# Fitting a helical minibinder to a bacterial toxin

The target, a bacterial toxin: MNYRISNEAFNDLEKIWLYTFENWSLKQADHYFDLLINEIEYLSKNPESGKDYSKIRKGYCRSRVKSHFIFYKINLKDKEIEIIRILHQQMDISTRLDE

The starting binder, 89 residues long: DKKKKKEKKRRKKYKYNFAKSFLKILIDKIEKNDGSPKITEDLIEKFRAAFKILRMTGDEDNKEEREEVKEFANKFQSIVKEKKKKKKQ

A model of the two together, with the target as the first chain:
């Protein structure tokens, strides 16, 4: 199955990379980015492996990488997953998913 | 093999765009910062590291990206030269 990163999720990735680079190092920013993309690629091949998040947001699935949640939807018709947001576990998830 | 190569190219494109965005932010901060030399040195070090990523992830077959790299290289040289001039004063 293919994957697509929404504009909002791309902005999330950029902010995570910049934050990690600014507060830690380039090496750690690249490493963490690779971990996030590795999980997205894994989810595209194993879309049911994430946690069902439907009770909180209908149609959503969630996966965790370190301190971040990857929120995605499965589009069976187009045989792709869409990465909706990538949010730190301490964020107000409900508010951020409405943006 | 082709799938892995395509995915690595996709990752490089993301990293290029991240580095470009960061370099624009750093330029703005450096140009607005007339204060502490330590803050300026920290910003210049971050610029150097982000510019290294831009060079490493740029597509040499993409004319627009080659020109962007040249523009940031020239900007970096200008920033470093201006900092050395102020330090001697």
């Amino acid at each position: 199955m293919n994957y697509r990163i929404s504009n909002e999720a791309f902005n999330d990735l950029e902010k995570i990379w910049l934050y990690t680079f600014e507060n830690w190092s380039l090496k750690q920013a690249d490493h963490y980015f690779d971990l996030l993309i590795n999980e997205i690629e894994y989810l595209s091949k194993n879309p049911e492996s994430g946690k069902d998040y439907s009770k909180i947001r209908k149609g959503y699935c969630r996966s965790r990488v370190k301190s971040h949640f990857i929120f995605y939807k499965i589009n069976l018709k187009d045989k792709e997953i869409e990465i909706i947001r990538i949010l730190h576990q301490q964020m107000d998830i409900s508010t951020r998913l409405d943006e | 093999d082709k799938k892995k190569k395509k995915e690595k190219k996709r990752r490089k494109k993301y990293k290029y765009n991240f580095a470009k965005s960061f370099l624009k932010i750093l330029i703005d901060k450096i140009e607005k910062n007339d204060g502490s030399p330590k803050i300026t040195e920290d910003l210049i070090e971050k610029f150097r590291a982000a510019f290294k990523i831009l060079r490493m992830t740029g597509d040499e077959d993409n004319k627009e990206e080659r020109e962007e790299v040249k523009e940031f290289a020239n900007k970096f040289q200008s920033i470093v030269k201006e900092k050395k001039k102020k330090k001697k004063q």

The site spans two target helices and a short strand. Its hydrophobic stretch includes Ile5, Phe10, Leu13, Trp17, Leu18, Phe21, Phe33 and Ile37, bordered by the acidic Glu14, Glu22, Asp30, Asp34 and Glu41. The binder lays helix 1 along this stretch, with helix 2 alongside.

Every structure and effect on binding here comes from a computer model, not from measurement. Each round makes swaps in the incumbent, the best binder so far.

## The middle of helix 1

Round 1 is K15V/F18M. Binder Lys15 rests on target Phe33 and forms a salt bridge with Asp34, while binder Phe18 nestles among the target's Phe10, Leu13, Glu14, Trp17 and Phe33. Swapped into the incumbent, the pair impairs predicted binding, and the model finds no convincing placement. Methionine may fill this aromatic hollow less well than a flat ring, though valine could also contribute.

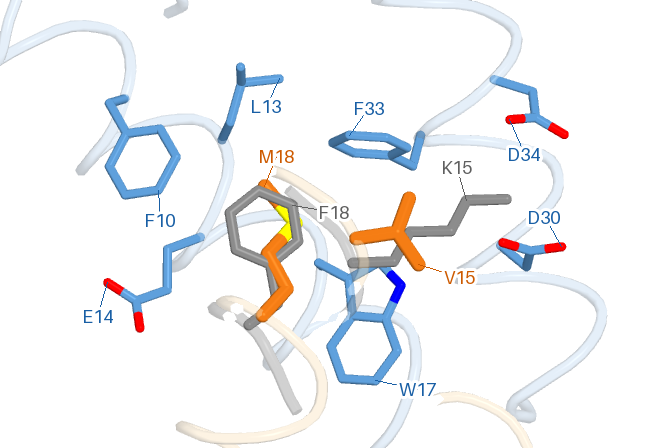
F18M/K15V beside target Phe10, Trp17, Phe33 and Asp34, with old side chains gray, new ones orange and target residues blue. These views use one predicted model apiece and draw its polar contacts as dashes; only those that persist from model to model count as bonds in the text.

Round 2 tries Y14R/F22I/K29R. Binder Tyr14 covers target Ile5, Phe10, Phe33 and Ile37; binder Phe22 meets target Trp17, Leu18 and Phe21; binder Lys29 pairs with target Glu22. Against the incumbent, this is predicted to be a poorer binder, with no dependable pose. Burying arginine's charge in a hydrophobic patch is a plausible cost.

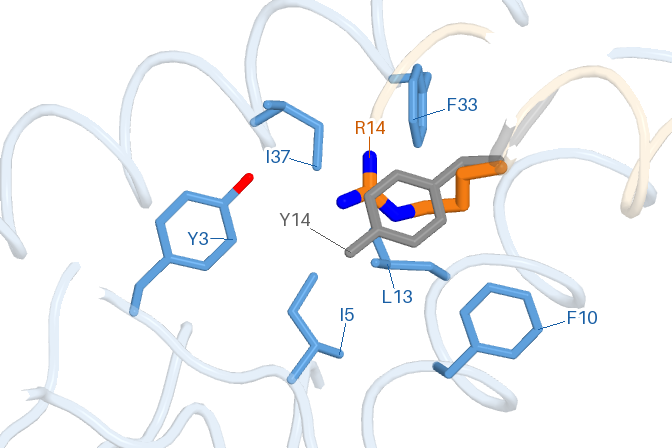
Y14R, overlaid on the earlier design's pose, near target Ile5, Phe10, Phe33 and Ile37.

Round 3 brings R11Y/F22L/A50L. Binder Arg11 bridges target Asp34 and Glu41, hydrogen-bonds to Asn38 and leans on Ile37. Binder Phe22 lies against target Trp17, Leu18 and Phe21, and binder Ala50 grazes that same Phe21. Predicted affinity falls, and the placement becomes uncertain. Losing a positive charge between acids may hurt, as may losing the ring at position 22.

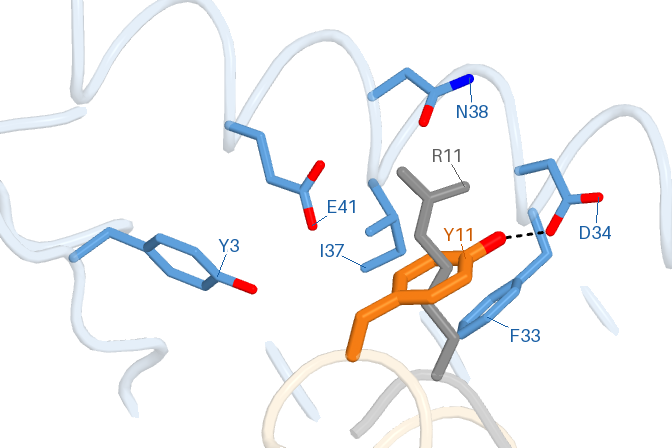
R11Y among target Asp34, Ile37, Asn38 and Glu41.

Round 4 is F22Y, adding a hydroxyl to the binder ring that meets target Trp17, Leu18 and Phe21. Introduced into the incumbent, it produces a predicted gain in binding and is carried forward. Tyr22 keeps target Leu18 and Phe21, loses Trp17, and hydrogen-bonds to target Glu22, which also gains a salt bridge from binder Lys46. Tyrosine probably suits this boundary because its ring covers hydrophobic surface while its tip reaches an acid.

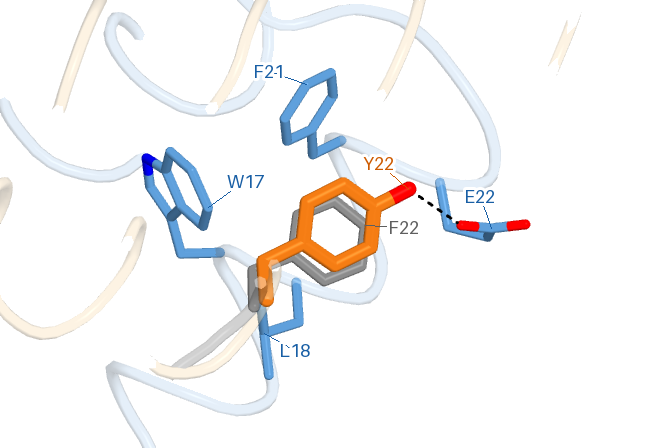
F22Y with target Trp17, Leu18, Phe21 and Glu22.

## The N-terminal turns and their neighbours

Round 5 combines E7K/K15A/N17Q. Binder Glu7 hydrogen-bonds to target Tyr3 and sits near the like-charged Glu41. Binder Lys15 contacts target Asp30, Phe33 and Asp34, while binder Asn17 brushes target Phe10 and Glu14. Predicted binding is greatly reduced, and no reliable complex emerges. Relieving an apparent charge repulsion is not enough here, perhaps because alanine gives up the long reach of position 15.

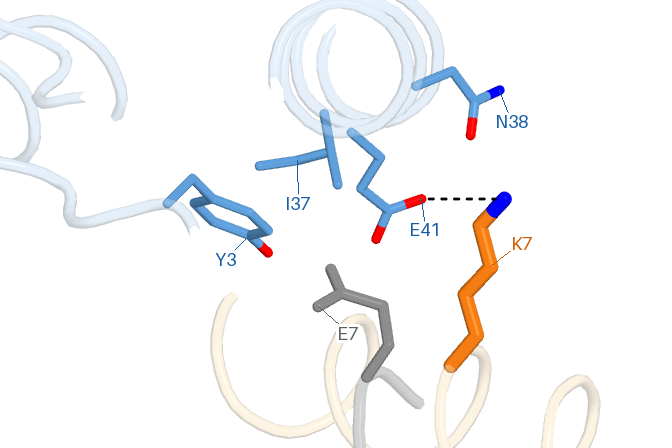
E7K near target Tyr3 and Glu41.

Round 6 pairs R11Y/A50G. Binder Arg11 holds target Asp34, Asn38 and Glu41 while lying over Phe33 and Ile37; binder Ala50 now rests on target Phe21. The pair sharply weakens modelled binding and leaves the pose unresolved. Tyrosine cannot reproduce arginine's salt bridges, and glycine both removes a methyl group and loosens helices, so either could be responsible.

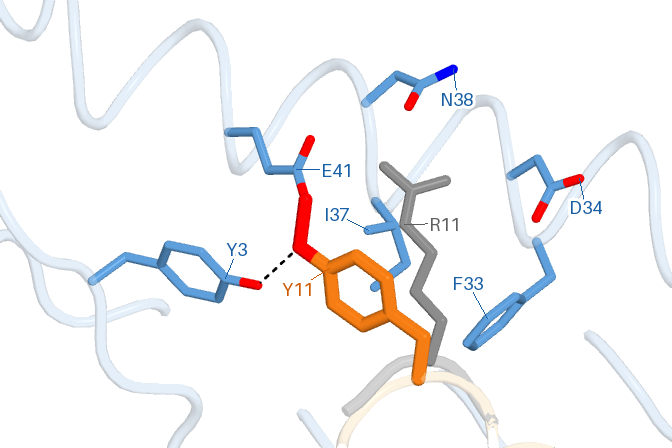
R11Y beside target Phe33, Asp34, Asn38 and Glu41.

Round 7 makes Y14M/A19P/A49M. Binder Tyr14 sits on target Ile5, Phe10 and Phe33, binder Ala19 skims target Trp17, and binder Ala49 meets target Phe21. Together, the swaps severely impair predicted binding, with no trustworthy placement. Proline is the leading suspect, since it breaks backbone hydrogen bonding in the middle of the main binding helix. Its companions cannot be judged from this result.

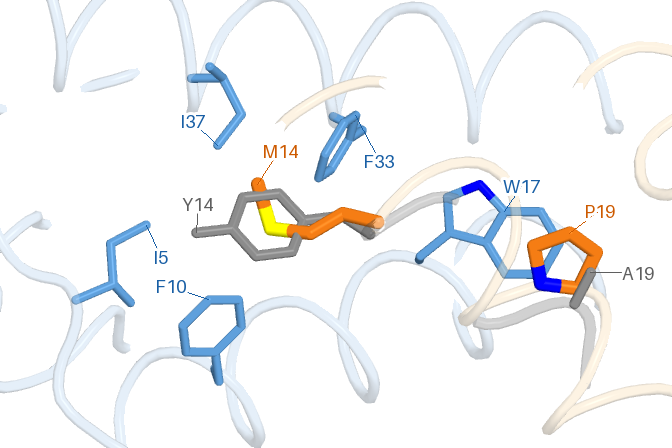
Y14M/A19P with target Ile5, Phe10, Trp17 and Phe33.

Round 8 tests R10E/K15M. Binder Arg10 lies against target Tyr3 and hydrogen-bonds to it; binder Lys15 reaches target Asp30, Phe33 and Asp34. The result is predicted to be a much poorer binder, which the model cannot place with confidence. Replacing two positive side chains with an acid and a neutral one probably sits badly with this acidic site.

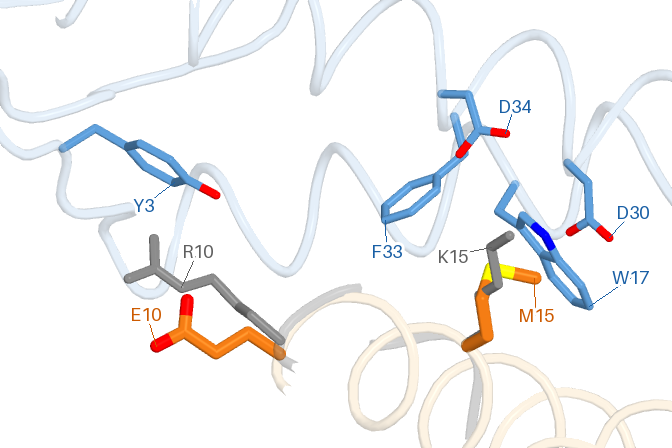
K15M/R10E, overlaid on the earlier design's pose, near target Tyr3, Asp30, Phe33 and Asp34.

## The aromatic patch and its rim

Round 9 is K15L/F18H/K29R. Binder Lys15 pairs with target Asp34, binder Phe18 fills the hollow around target Phe10, Trp17 and Phe33, and binder Lys29 only just reaches target Glu22. Predicted affinity falls steeply, without a settled pose. Histidine is smaller and more polar than phenylalanine and may fit the hollow poorly, though the charge at position 15 disappears too.

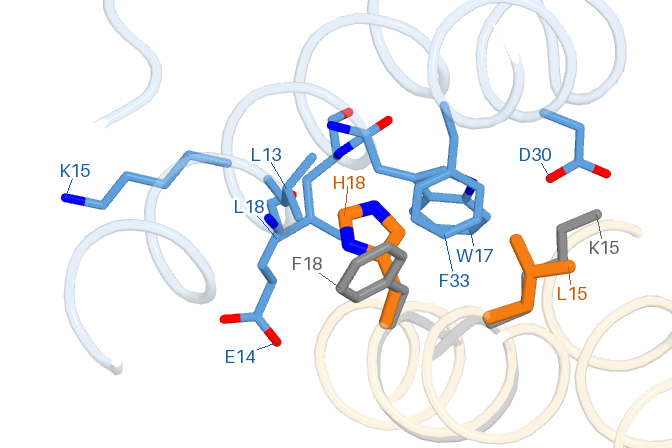
F18H/K15L, overlaid on the earlier design's pose, beside target Leu13, Glu14, Trp17 and Phe33.

Round 10 introduces R10Y/K29L/K46Q. Binder Arg10 engages target Tyr3, while binder Lys29 grazes target Glu22 and binder Lys46 forms a salt bridge with it. The swaps produce a large predicted loss in binding, and no clear docking remains. Each removes a positive charge, which likely lessens attraction to the target's acids.

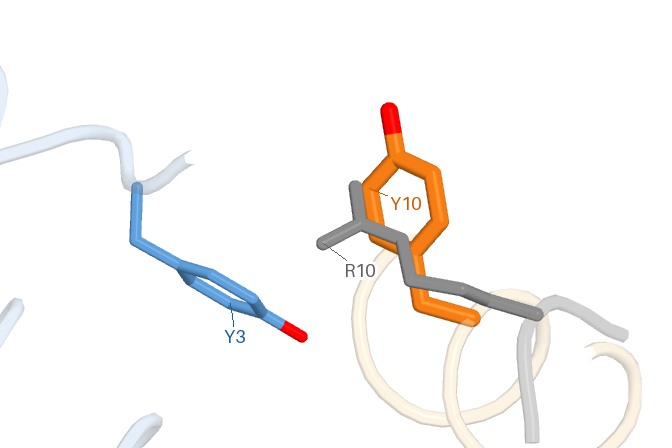
R10Y next to target Tyr3.

Round 11 tries Y14M/N17H. Binder Tyr14 covers target Ile5, Phe10 and Phe33, and binder Asn17 lightly touches target Phe10 and Glu14. Predicted binding is greatly improved, and this becomes the incumbent.

Met14 keeps tyrosine's partners and adds target Ile37, while His17 settles against target Phe10. Elsewhere, binder Arg10 bonds to the backbone of target Tyr3, binder Tyr22 regains target Trp17, and binder Lys29 bridges to target Glu22. Flexible methionine and an extra ring may seat the whole helix better, although neither swap can take sole credit. The failure in round 7 now points more firmly at A19P or A49M.

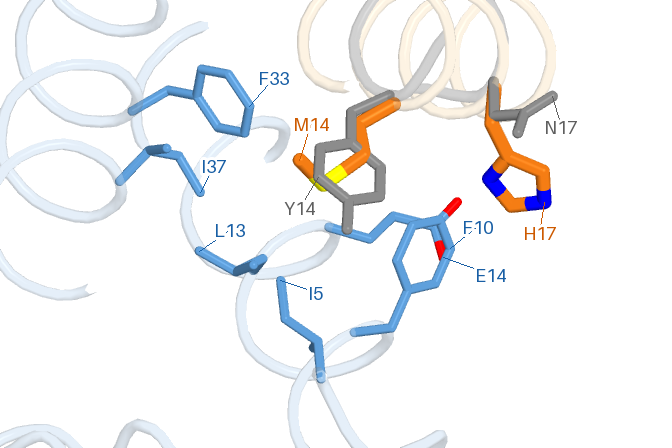
Y14M/N17H against target Ile5, Phe10, Phe33 and Ile37.

Round 12 makes R11M/F18H/A49K. Binder Arg11 ties together target Asp34, Asn38 and Glu41, binder Phe18 occupies the aromatic hollow, and binder Ala49 rests on target Phe21. The trio greatly weakens predicted binding, leaving no credible pose. It strips salt bridges from an acidic area and puts polar groups against hydrophobic ones, and any of these changes could matter.

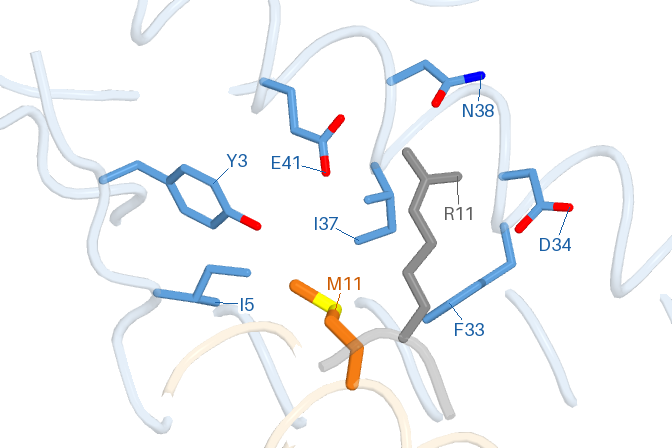
R11M among target Phe33, Asp34, Ile37, Asn38 and Glu41.

## The two ends of the interface

Round 13 is K29Q/K46P/A50S. Binder Lys29 and Lys46 both form salt bridges with target Glu22, Lys46 also bonding to its backbone, and binder Ala50 sits on target Phe21. Swapped in, these impair predicted binding. Gln29 makes no lasting contact, Pro46 and Ser50 merely graze target Phe21, and binder Tyr22 loses its hydrogen bond. The likely cost is the dismantled network around target Glu22, perhaps compounded by proline in helix 2.

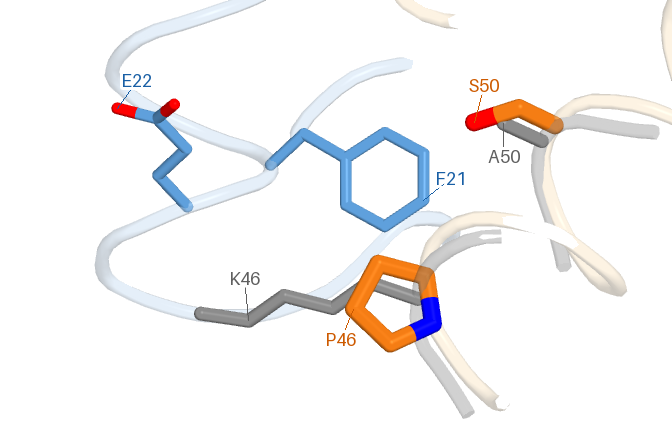
K46P/A50S near target Phe21 and Glu22.

Round 14 tests E7F/R11Y/H17K. Binder Glu7 contacts target Tyr3 and Glu41, binder Arg11 bridges target Asp34 and Glu41, and binder His17 lies on target Phe10. The variant is predicted to bind less well than the incumbent.

Phe7 meets target Ile37 and Glu41, Tyr11 touches target Phe33 and hydrogen-bonds to Asp34, and Lys17 stays on target Phe10. Binder Ile53 picks up target Trp17 as binder Tyr22 loses it. However, the salt bridges from binder positions 11 and 15 vanish, along with Arg10's backbone bond. The new packing apparently cannot repay those polar losses.

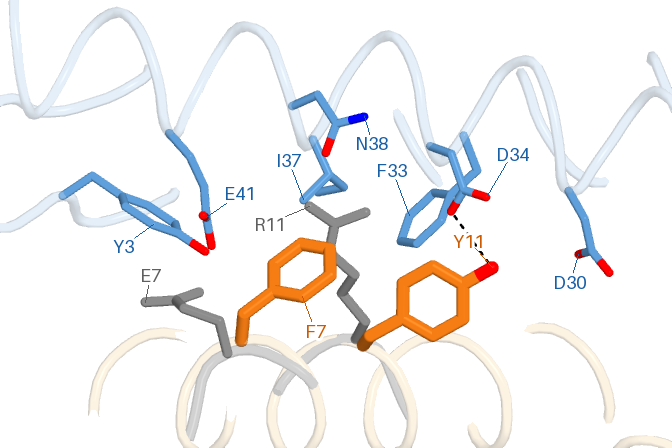
R11Y/E7F with target Phe33, Asp34, Ile37 and Glu41.

Round 15 brings E7A/R10Q/A19V. Binder Glu7 and Arg10 both hydrogen-bond to target Tyr3, and binder Ala19 brushes target Trp17. Predicted affinity falls. Ala7 and Gln10 hardly reach target Glu41 and Tyr3, respectively. Val19 presses on target Trp17, but binder Tyr22 loses that contact and binder Ala49 leaves target Phe21. Releasing the target's strand probably costs more than valine adds.

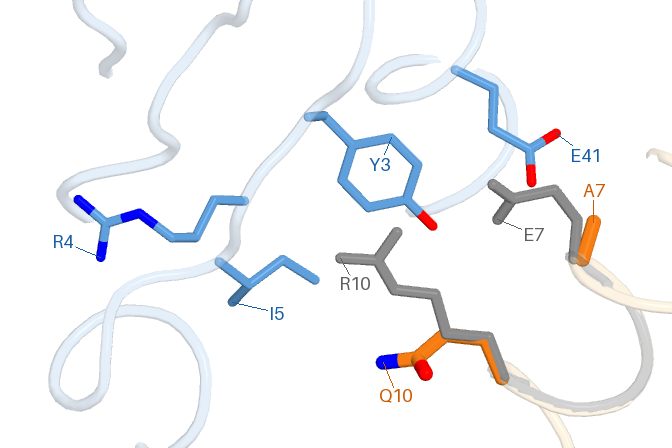
E7A/R10Q beside target Tyr3 and Glu41.

## Around the target's Phe33

Round 16 combines K15R/I53S/N74A. Binder Lys15 contacts target Phe33 and Asp34, binder Ile53 touches target Leu26, and binder Asn74, in helix 3, has no consistent target partner. The set produces a predicted gain in binding and becomes the incumbent. Arg15 keeps target Phe33 but lacks the salt bridge, Ser53 still meets target Leu26, Ala74 stays clear, and binder Met14 loses target Ile37. These contacts do not explain the gain.

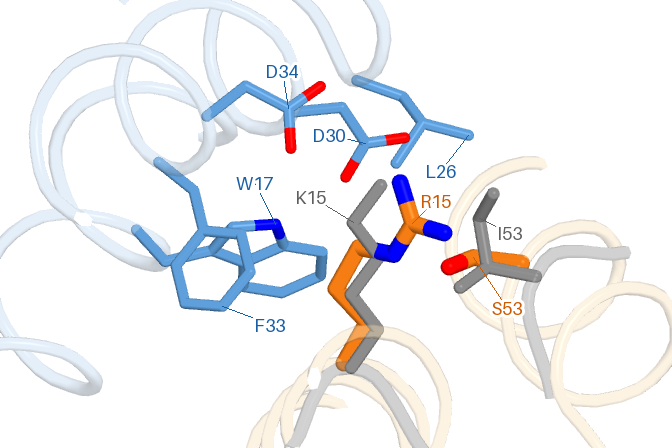
K15R/I53S near target Leu26, Phe33 and Asp34.

Round 17 tries M14F/K46W. Binder Met14 lies on target Ile5, Phe10 and Phe33, and binder Lys46 pairs with target Glu22. Predicted binding is reduced. Phe14 keeps the same partners, while Trp46 lies against target Phe21 and Glu22 without a salt bridge. Binder Arg15 gains target Asp30 and a bridge to Asp34, yet this does not compensate. The lost charge at 46 or a stiffer ring at 14 may be to blame.

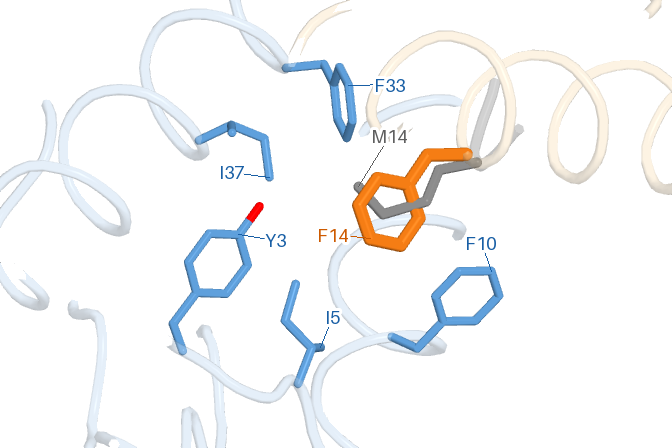
M14F against target Ile5, Phe10 and Phe33.

Round 18 is R15K/V69I. Binder Arg15 rests on target Phe33, and binder Val69, in helix 3, makes no persistent target contact. The pair leaves predicted binding about as it is, so the incumbent stays. Lys15 keeps target Phe33 and recovers Asp30 and the Asp34 salt bridge, while Ile69 remains clear of the target. Lysine and arginine therefore look interchangeable here, hinting that the gain in round 16 comes from I53S or N74A.

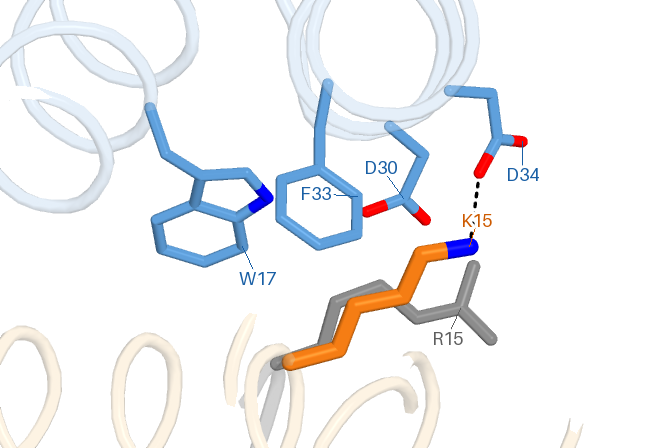
R15K with target Asp30, Phe33 and Asp34.

## What this target wants

The best design overall comes from round 16 and carries Y14M/K15R/N17H/F22Y/I53S/N74A. It has a confidently modelled interface and is predicted to bind far better than the start.

Its sequence: DKKKKKEKKRRKKMRYHFAKSYLKILIDKIEKNDGSPKITEDLIEKFRAAFKSLRMTGDEDNKEEREEVKEFAAKFQSIVKEKKKKKKQ

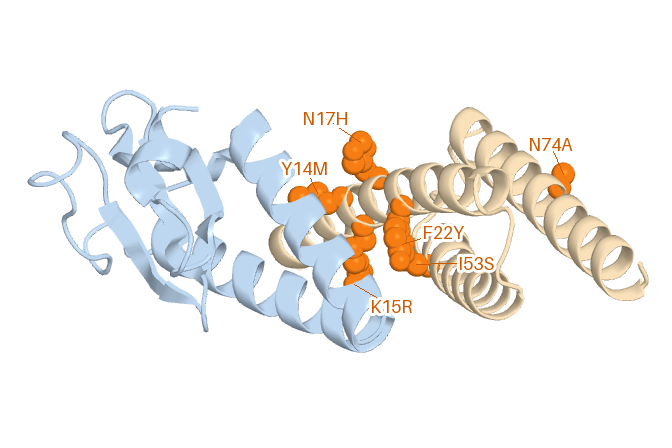
The final complex, with the target pale blue, the binder pale orange and side chains that differ from the start as orange spheres.

The predictions favor a hydrophobic centre on an unbroken helix 1. Binder Phe18 fills the hollow by target Phe10, Trp17 and Phe33, with Met14 and His17 favored as a pair beside it. Binder Tyr22, the only gain traced to a single swap, joins ring packing on target Phe21 to a hydrogen bond with target Glu22.

Around that centre, the predictions favor long, positive side chains on the binder: Arg11 for target Asp34 and Glu41, Arg10 for target Tyr3, lysine or arginine at 15 over target Phe33, and Lys29 and Lys46 for target Glu22. Binder Glu7 and Ser21 supply hydrogen bonds to target Tyr3 and Glu14, and small alanines at binder positions 49 and 50 lie against target Phe21.

The predictions disfavor removing those positive charges, replacing binder Phe18, putting charge at binder position 14, or placing proline in the binding helices. These cautions come from combined swaps, so they are firmer as a pattern than for any one residue.